# Substitutions in a minibinder against Legionella PdaC

The target is the peptidoglycan-N-acetylmuramic acid deacetylase PdaC from Legionella.

Target sequence: MQKWLSGLIALIIFAVNPVWAESPTTVTIKKETPTFDLDIKYPQGFANRNIDKVIKAFIDETQQADSNPDASTASTSGKNSLYIDYKLPFQNEKAVSLLFTVSVYSGGAHPNNTVKTFNFIEGQEITLADVFKPESPYLSQIAKVSRAAILEKKLSDEKWVITGTEPTADNYRNWNFTKDGIAIVFDTYQVAAYVYGPQTVEIPRSKLANWLRPEIAKVLWGTQ

Starting minibinder: MELTEQEKINAVGAKYMKEIQKIIRERGSASSLEERDELKQEFVKLAENEEEAYYLKKYFEEHY

The two are predicted to dock like this:
Amino acid sequence: MQKWLSGLIALIIFAVNPVWAESPTTVTIKKETPTFDLDIKYPQGFANRNIDKVIKAFIDETQQADSNPDASTASTSGKNSLYIDYKLPFQNEKAVSLLFTVSVYSGGAHPNNTVKTFNFIEGQEITLADVFKPESPYLSQIAKVSRAAILEKKLSDEKWVITGTEPTADNYRNWNFTKDGIAIVFDTYQVAAYVYGPQTVEIPRSKLANWLRPEIAKVLWGTQ
Amino acid sequence: MELTEQEKINAVGAKYMKEIQKIIRERGSASSLEERDELKQEFVKLAENEEEAYYLKKYFEEHY
């Protein structure tokens, strides 16, 4: 029985999808025990193998953190769990943008949900600052647009939104390239109560044009 | 036995934890106050009696 299960898992893991030239494939790790559910989906098979390495390291690190014994105090009425899924908001010949959702249940009223984003140009991870000209006021401008957008949703009181949208590197750590510009992803609790989940603000490149590095904009969206 | 209000809130949370997690997984996040209230009513519908309904509403308000 155990040997059959191990053989099936190995066969599933190494199966190669012939449509890999321009698209990654989804790797699935699924395990169910009486006390724990594991369901992880992540992409592999990017043309630049450094992307694969960075993503695998993130998955491994996240799995190690979830196995912390302190999490074993969970309620017996709910199983402990780790769920990871991803979206690929942007991919072109040179750039890849990824959004991971991580959901950990270790007791309490609900899972702890977080997001993690990755942005790569030519296989190298870049920061939000790298997208913009040196010494440009990009954070204050992104924060201004983001704050207005979140306040307009009317989900949270003004003080909460102001704190969660302050123009600091940490508040803007999760972001993606999109086909029309960038998206800022505010994590669970960052700008709204748990029930509302993460909040995304899409900012068209036209609102950022004065501060974008021309070489980055060309790679992402073509001329200008 | 006489439970505090908080102990009653915690008890309905524990009793219905699997159903609550299923609701959250299937509905996802709310995008408005109206959708939040709809989600709250799905919690309340789990109740087997009026007392549980009252404490499920409090549970939702406390944690969501």
């Amino acid at each position: 029985m155990q040997k059959w299960l191990s053989g099936l898992i190995a066969l599933i893991i190494f199966a190669v999808n012939p449509v890999w030239a321009e698209s990654p494939t989804t790797v699935t790790i699924k395990k169910e025990t009486p006390t724990f559910d594991l369901d992880i989906k992540y992409p592999q098979g990017f043309a630049n193998r450094n992307i694969d390495k960075v993503i695998k390291a993130f998955i491994d690190e996240t799995q190690q953190a979830d196995s912390n014994p302190d999490a074993s105090t969970a309620s017996t009425s709910g199983k402990n769990s780790l769920y990871i899924d991803y979206k690929l908001p942007f991919q072109n010949e040179k750039a890849v943008s990824l959004l991971f959702t991580v959901s950990v249940y270790s007791g309490g009223a609900h899972p702890n949900n977080t997001v993690k984003t990755f942005n790569f140009i030519e296989g190298q991870e870049i920061t939000l600052a790298d997208v913009f000209k040196p010494e440009s006021p990009y954070l204050s401008q992104i924060a201004k647009v983001s704050r207005a957008a979140i306040l307009e949703k009317k989900l949270s009181d003004e003080k909460w939104v102001i704190t969660g949208t302050e123009p600091t590197a940490d508040n803007y750590r999760n972001w993606n390239f999109t086909k029309d510009g960038i998206a800022i992803v505010f994590d669970t609790y960052q700008v709204a109560a748990y029930v509302y989940g993460p909040q995304t603000v899409e900012i068209p490149r036209s609102k950022l044009a004065n501060w974008l590095r021309p070489e980055i904009a060309k790679v992402l969206w073509g001329t200008q | 036995m006489e439970l505090t209000e908080q102990e009653k809130i915690n008890a309905v949370g524990a009793k219905y934890m699997k159903e609550i997690q299923k609701i959250i997984r299937e509905r996802g996040s709310a995008s408005s106050l109206e959708e939040r209230d709809e989600l709250k009513q799905e919690f309340v519908k789990l109740a087997e009696n009026e007392e549980e309904a009252y404490y499920l509403k409090k549970y939702f308000e406390e944690h969501y």

Every structure here is computed, and every effect on binding is a prediction model's judgment of the interface, not a measurement.

Variant 1. The substitution p.Met17Gln puts an amide in the binder's first helix, where methionine rests against target Ala109. Predicted binding is essentially unchanged, and the starting design remains the current lead. Gln17 touches target Ser77 and hydrogen-bonds to the backbone of target Gly108, while binder Gln21 gains a bond to the Ala109 backbone. These polar contacts may roughly offset the lost nonpolar one.

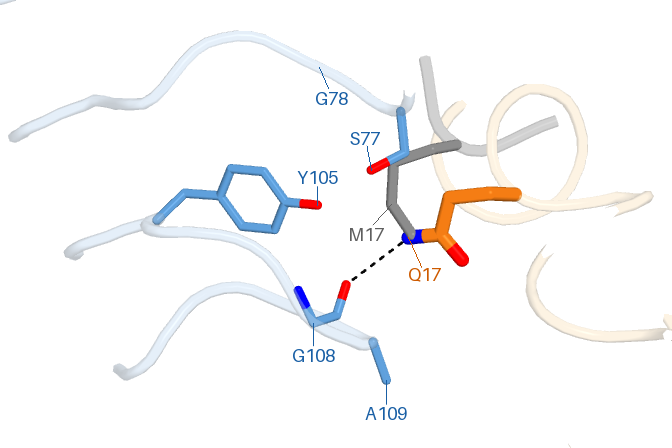
The p.Met17Gln site, with the old side chain in gray, the new one in orange and target residues, including Ser77, Gly108 and Ala109, in blue. Throughout, dashed lines are the polar contacts of just the one model drawn; the description keeps to bonds found in a majority of the models.

Variant 2. Two neighbors in a binder loop change together, p.Ser29Arg and p.Ala30Ser. Both original residues touch target Tyr196, and Ala30 shares a backbone hydrogen bond with target Val195. The variant is less likely to bind, by the model. It cannot be placed confidently on the target, so its contacts are unknown. A more polar loop may suit this largely nonpolar patch poorly, though neither substitution can be blamed alone.

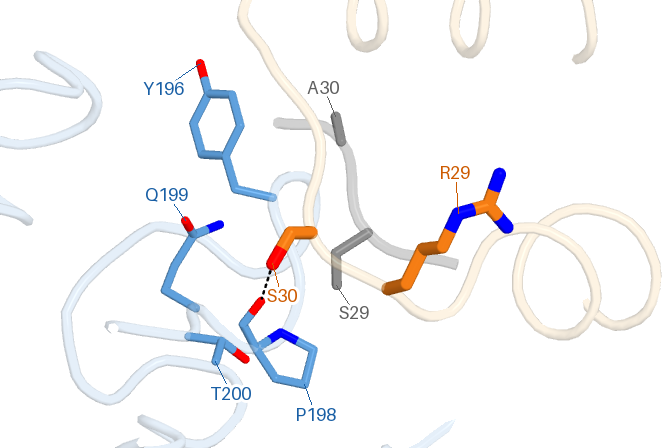
The p.Ser29Arg and p.Ala30Ser sites near target Tyr196, Pro198 and Gln199, with the old binder laid onto the new pose.

Variant 3. In the binder's second helix, p.Arg36Leu replaces an arginine that lies against target Val195 and Tyr196. The predicted effect is neutral, and the substitution is not kept. Leucine touches the same pair, which suggests that the hydrocarbon part of arginine matters more here than its charge. Elsewhere, new contacts with target Tyr105 and Ser81 may balance losses at binder positions 29, 30 and 63.

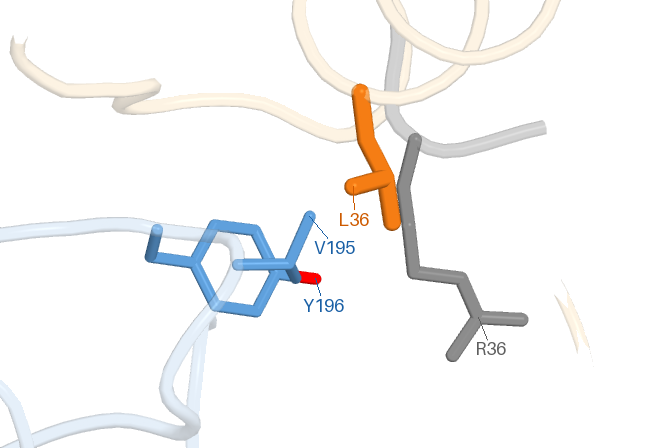
The p.Arg36Leu site beside target Val195 and Tyr196.

Variant 4. The substitution p.His63Arg falls in the binder's third helix, where histidine touches target Ala109 and hydrogen-bonds through its backbone to target His110. Predicted binding is weaker. No reliable pose emerges, so it is only a conjecture that a long, charged side chain fits here less well than a compact ring.

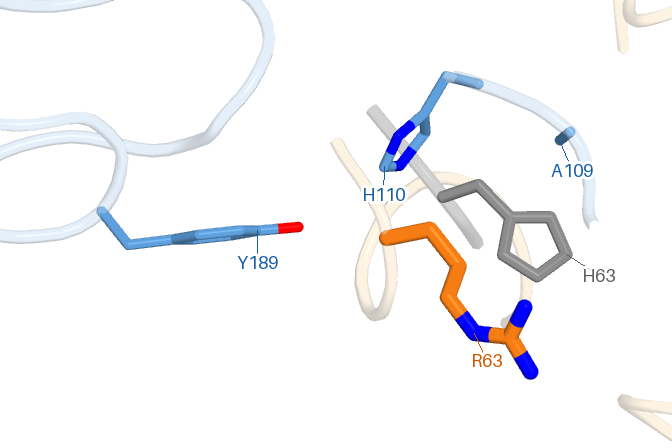
The p.His63Arg site with target Ala109, His110 and Tyr189.

Variant 5. With p.Glu42Ala, the binder's second helix loses a glutamate that has no steady contact with the target. The variant is about as likely to bind, by the model, and the current lead stands. Alanine makes no steady contact either, as expected for a position outside the interface, although binder Met17 now reaches target Tyr105.

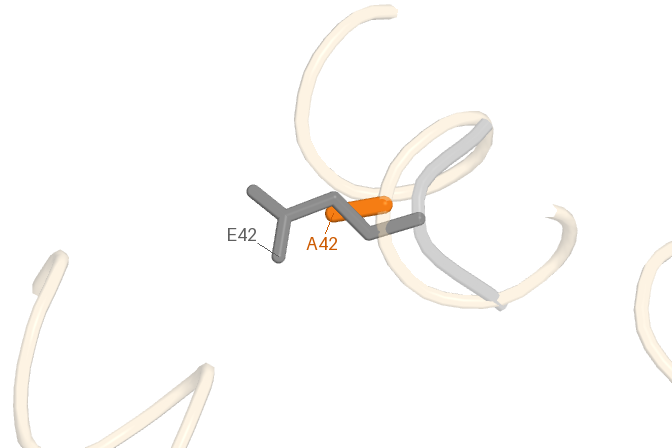
The p.Glu42Ala site, with no target residue close enough to be drawn.

Variant 6. The substitution p.Arg36Tyr puts an aromatic ring where the binder's arginine meets target Val195 and Tyr196. It is computed to be unfavorable, and the binder's placement becomes uncertain. Since both arginine and leucine are tolerated, the site may accept an aliphatic chain more readily than a broad, rigid ring.

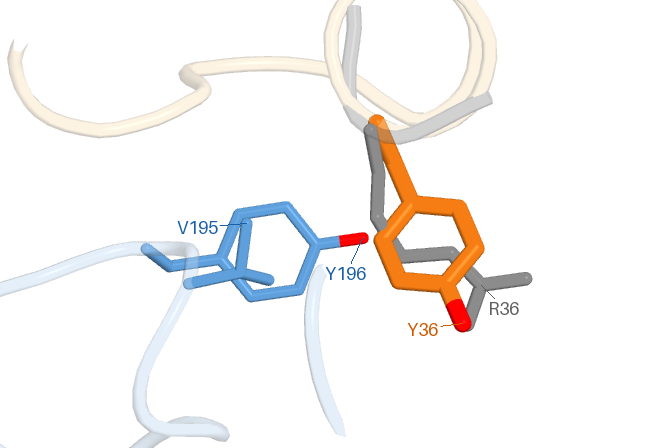
The p.Arg36Tyr site beside target Val195 and Tyr196.

Variant 7. This variant combines p.Ser32Lys and p.Tyr59Glu. Binder Ser32, in a loop, only grazes target Leu155 and Tyr196, while Tyr59, in the third helix, rests on target Ala109 and hydrogen-bonds to its backbone. The result is a poorer predicted binder with no dependable pose. Losing the tyrosine's ring and hydroxyl is a plausible cause, but the added lysine may also contribute.

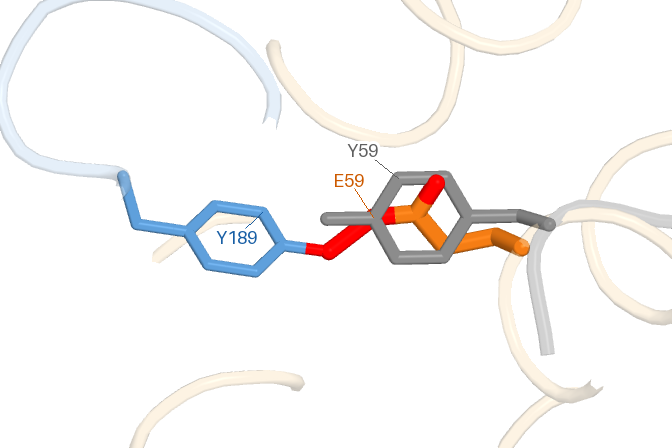
The p.Tyr59Glu site near target Tyr189, with the old binder laid onto the new pose.

Variant 8. The substitution p.His63Glu brings a negative charge to the binder position that contacts target Ala109 and His110. The predicted effect is negative. The modelled complex is too uncertain for its contacts to explain why. Because arginine also does worse here, the shape or near neutrality of histidine may matter more than the sign of the replacement's charge.

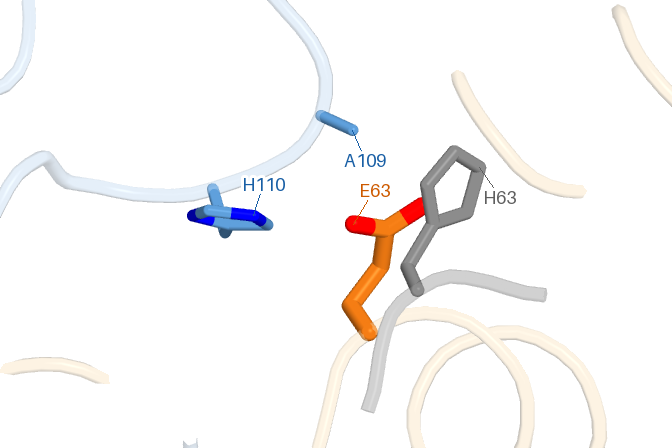
The p.His63Glu site with target Ala109 and His110.

Variant 9. Here p.Leu33Val, in the second helix, accompanies p.Tyr64Trp at the binder's C terminus. Leu33 brushes target Lys154 and Tyr196. Tyr64 lies against target His110, Tyr194 and Val195, with hydrogen bonds to the backbones of target Ala109 and Val195. Predicted binding is much stronger, and this variant becomes the current lead. Val33 remains peripheral, while Trp64 keeps all the tyrosine's contacts except the Ala109 bond. Binder Met17 now touches target Tyr105 and His110, and binder Gln21 reaches target Pro111. The larger indole may fill its site better, although this variant cannot separate the two substitutions.

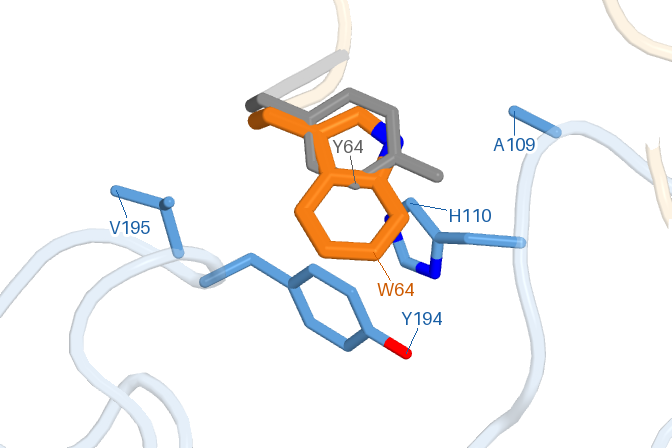
The p.Tyr64Trp site among target Ala109, His110, Tyr194 and Val195.

Variant 10. In the current lead, p.Met17Leu replaces a methionine that contacts target Tyr105 and His110. The change is computed to be unfavorable. Leu17 touches target Ser77 instead, and contacts disappear between binder Gln21 and target Pro111 and between binder Phe60 and target Val195. Leucine is also hydrophobic, but probably lacks methionine's reach and flexibility.

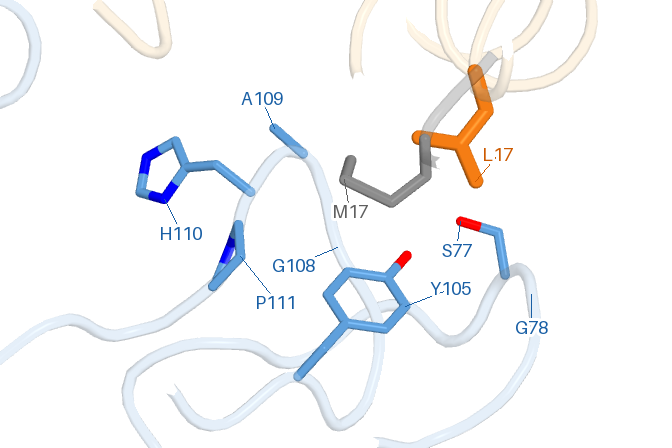
The p.Met17Leu site with target residues including Ser77, Tyr105, His110 and Pro111.

Variant 11. The substitution p.Met17Ile exchanges the same methionine, with its contacts to target Tyr105 and His110, for a β-branched residue. This variant is less likely to bind, by the model. Ile17 touches only target Ser77. Binder Gln21 trades target Pro111 for hydrogen bonds to Ser77 and Tyr105, and binder Ser29 and Tyr59 each lose a contact. Both shorter, branched replacements thus seem unable to reach the surface that methionine covers.

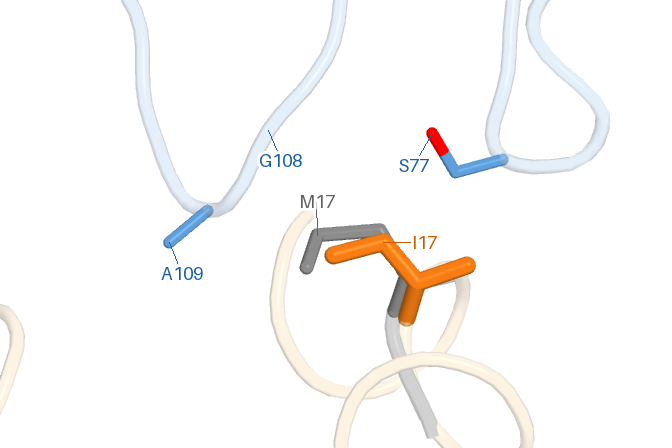
The p.Met17Ile site near target Ser77, Gly108 and Ala109, with the old binder laid onto the new pose.

Variant 12. In the binder's third helix, p.Phe60Glu replaces a ring that sits against target Val195. Predicted binding is weaker. Glu60 scarcely reaches the valine, and the binder shifts, gaining contacts with target Asn113 and Tyr194 but losing some at its own positions 17, 29 and 30. A carboxylate is probably a poor partner for the nonpolar valine.

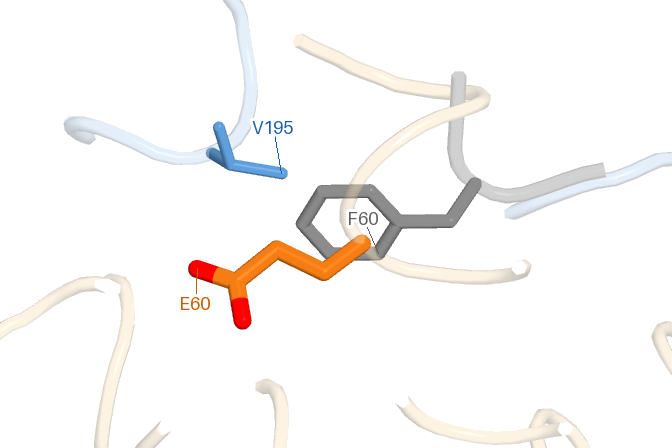
The p.Phe60Glu site beside target Val195.

Variant 13. The substitution p.Ala30Pro alters the binder loop residue that touches target Tyr196 and shares a backbone hydrogen bond with target Val195. The predicted effect is positive, and proline joins Val33 and Trp64 in the current lead. Pro30 gives up that bond, but nestles against both target residues and bonds through its backbone to target Gln199. Binder Ser29 moves from target Tyr196 to Gly197 and Pro198, and binder Gln21 bonds to target Ser81, while binder Met17 and His63 lose contact with target His110. Proline may help by stiffening the loop and adding nonpolar surface.

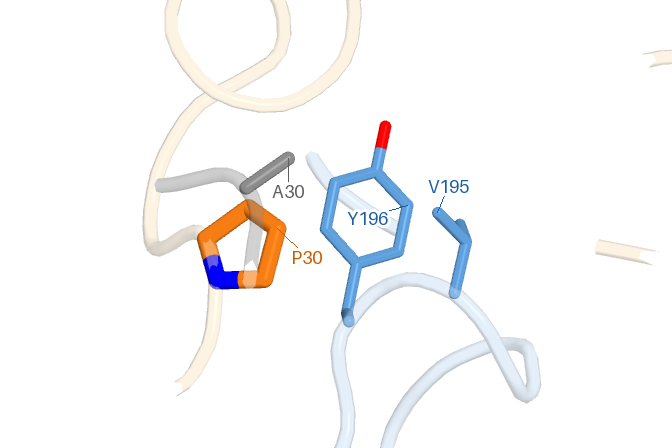
The p.Ala30Pro site beside target Val195 and Tyr196.

Variant 14. Two glutamates enter the binder through p.Arg25Glu and p.His63Glu. Arg25, in the first helix, lies against target Tyr83, and His63 touches target Ala109. The variant is a much poorer predicted binder. Glu25 has no steady contact, whereas Glu63 still touches Ala109 and bonds through its backbone to target His110. Binder Gln21 loses its bond to target Ser81, and binder Ser29 returns to target Tyr196. The lost Tyr83 contact may matter, but p.His63Glu alone is unfavorable in the starting design, so both substitutions could contribute.

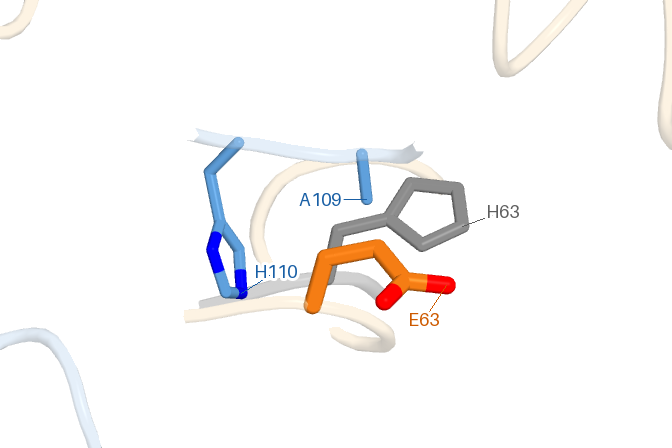
The p.His63Glu site in this variant, with target Ala109 and His110.

Variant 15. The substitution p.Trp64Arg replaces the binder's terminal tryptophan, which contacts target His110, Tyr194 and Val195. Predicted binding is much weaker, and the model finds no convincing placement. A flexible, charged chain probably cannot stand in for a broad ring against these aromatic and nonpolar neighbors.

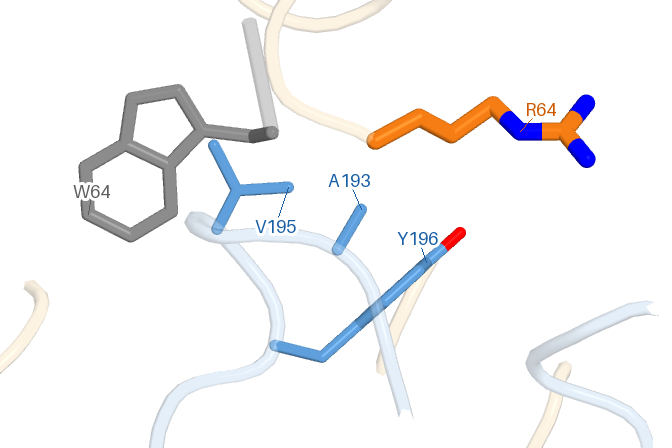
The p.Trp64Arg site near target Ala193, Val195 and Tyr196, with the old binder laid onto the new pose.

Variant 16. In the binder's first helix, p.Ala14Ser adds a hydroxyl to a residue touching target Ser77. It is computed to be neutral and is not carried forward. Ser14 keeps the contact and adds a hydrogen bond to the Ser77 backbone. That bond may do little more than replace one made with water.

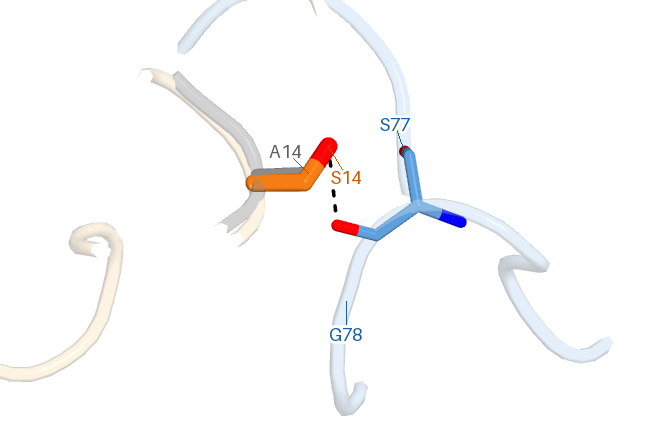
The p.Ala14Ser site beside target Ser77 and Gly78.

Variant 17. The substitution p.Ser29Phe replaces a binder loop serine that touches target Gly197 and Pro198 and hydrogen-bonds to the latter's backbone. The variant is more likely to bind, by the model, and becomes the current lead. Phe29 loses the hydrogen bond but spreads across target Asn113, Tyr196, Gly197 and Pro198. The wider contact surface probably outweighs the lost polar interaction.

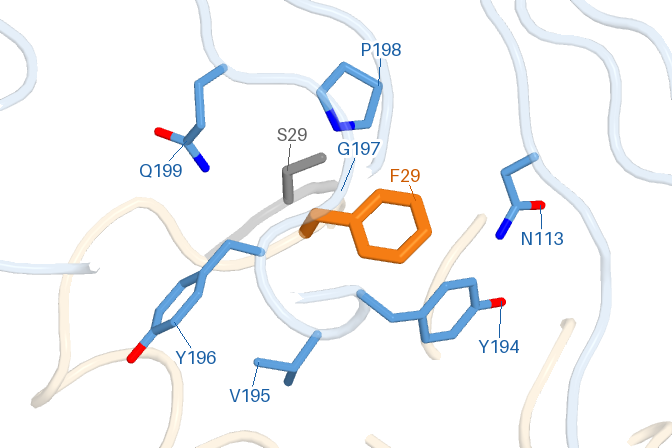
The p.Ser29Phe site with target residues including Asn113, Tyr196, Gly197 and Pro198.

Variant 18. With p.Trp64Tyr, the binder's original residue replaces the tryptophan lying against target His110, Tyr194 and Val195. The predicted effect is negative, so tryptophan stays. Tyr64 keeps those neighbors and the backbone bond to Val195, but binder Gln21 loses target Ser81 and binder Phe29 loses target Asn113. Since Val33 is still present, this comparison isolates a contribution from tryptophan, probably through its larger ring. The contribution of Val33 remains unknown.

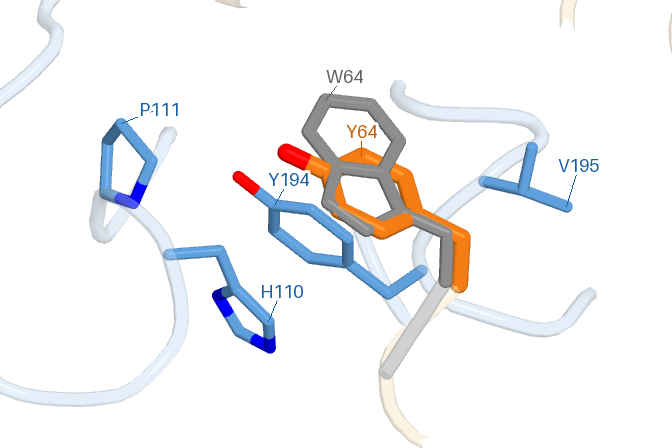
The p.Trp64Tyr site among target His110, Pro111, Tyr194 and Val195.

The best design overall is variant 17, which carries p.Ser29Phe, p.Ala30Pro, p.Leu33Val and p.Tyr64Trp. It is a much better predicted binder than the starting design, and its interface is modelled with confidence.

Final minibinder: MELTEQEKINAVGAKYMKEIQKIIRERGFPSSVEERDELKQEFVKLAENEEEAYYLKKYFEEHW

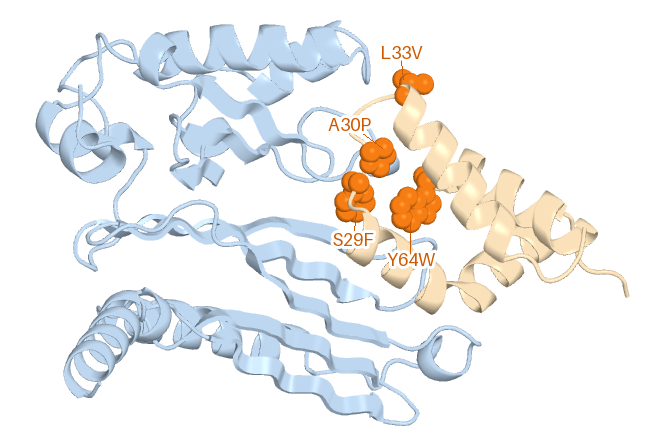
The final complex, with the target in pale blue, the binder in pale orange and the side chains that differ from the start as orange spheres.

The predictions favor a binder that surrounds the target's Tyr194 to Pro198 segment with nonpolar surface. Binder position 64 does best with a large aromatic side chain, with tryptophan ahead of tyrosine and far ahead of arginine. Phenylalanine at 29 and proline at 30 cover target Tyr196 and its neighbors, binder Phe60 meets target Val195, and position 36 accepts either arginine or leucine. Trp64, Pro30 and Phe29 each give up a hydrogen bond made by the residue they replace, which suggests that fit counts for more here than any one of those bonds.

Along the rest of the interface, the predictions favor long, flexible methionine at binder position 17, against target Tyr105 and Pro111. They also support keeping binder Tyr59 and His63 beside target Ala109, and binder Arg25 against target Tyr83, although the evidence for Tyr59 and Arg25 comes from paired substitutions. Binder Lys18 forms a salt bridge with target Asp37, and binder Gln21 bonds to target Ser81, but neither is tested by substitution. The choices to avoid, by the model, are charged side chains at binder positions 60, 63 and 64, leucine or isoleucine at 17, and tyrosine at 36.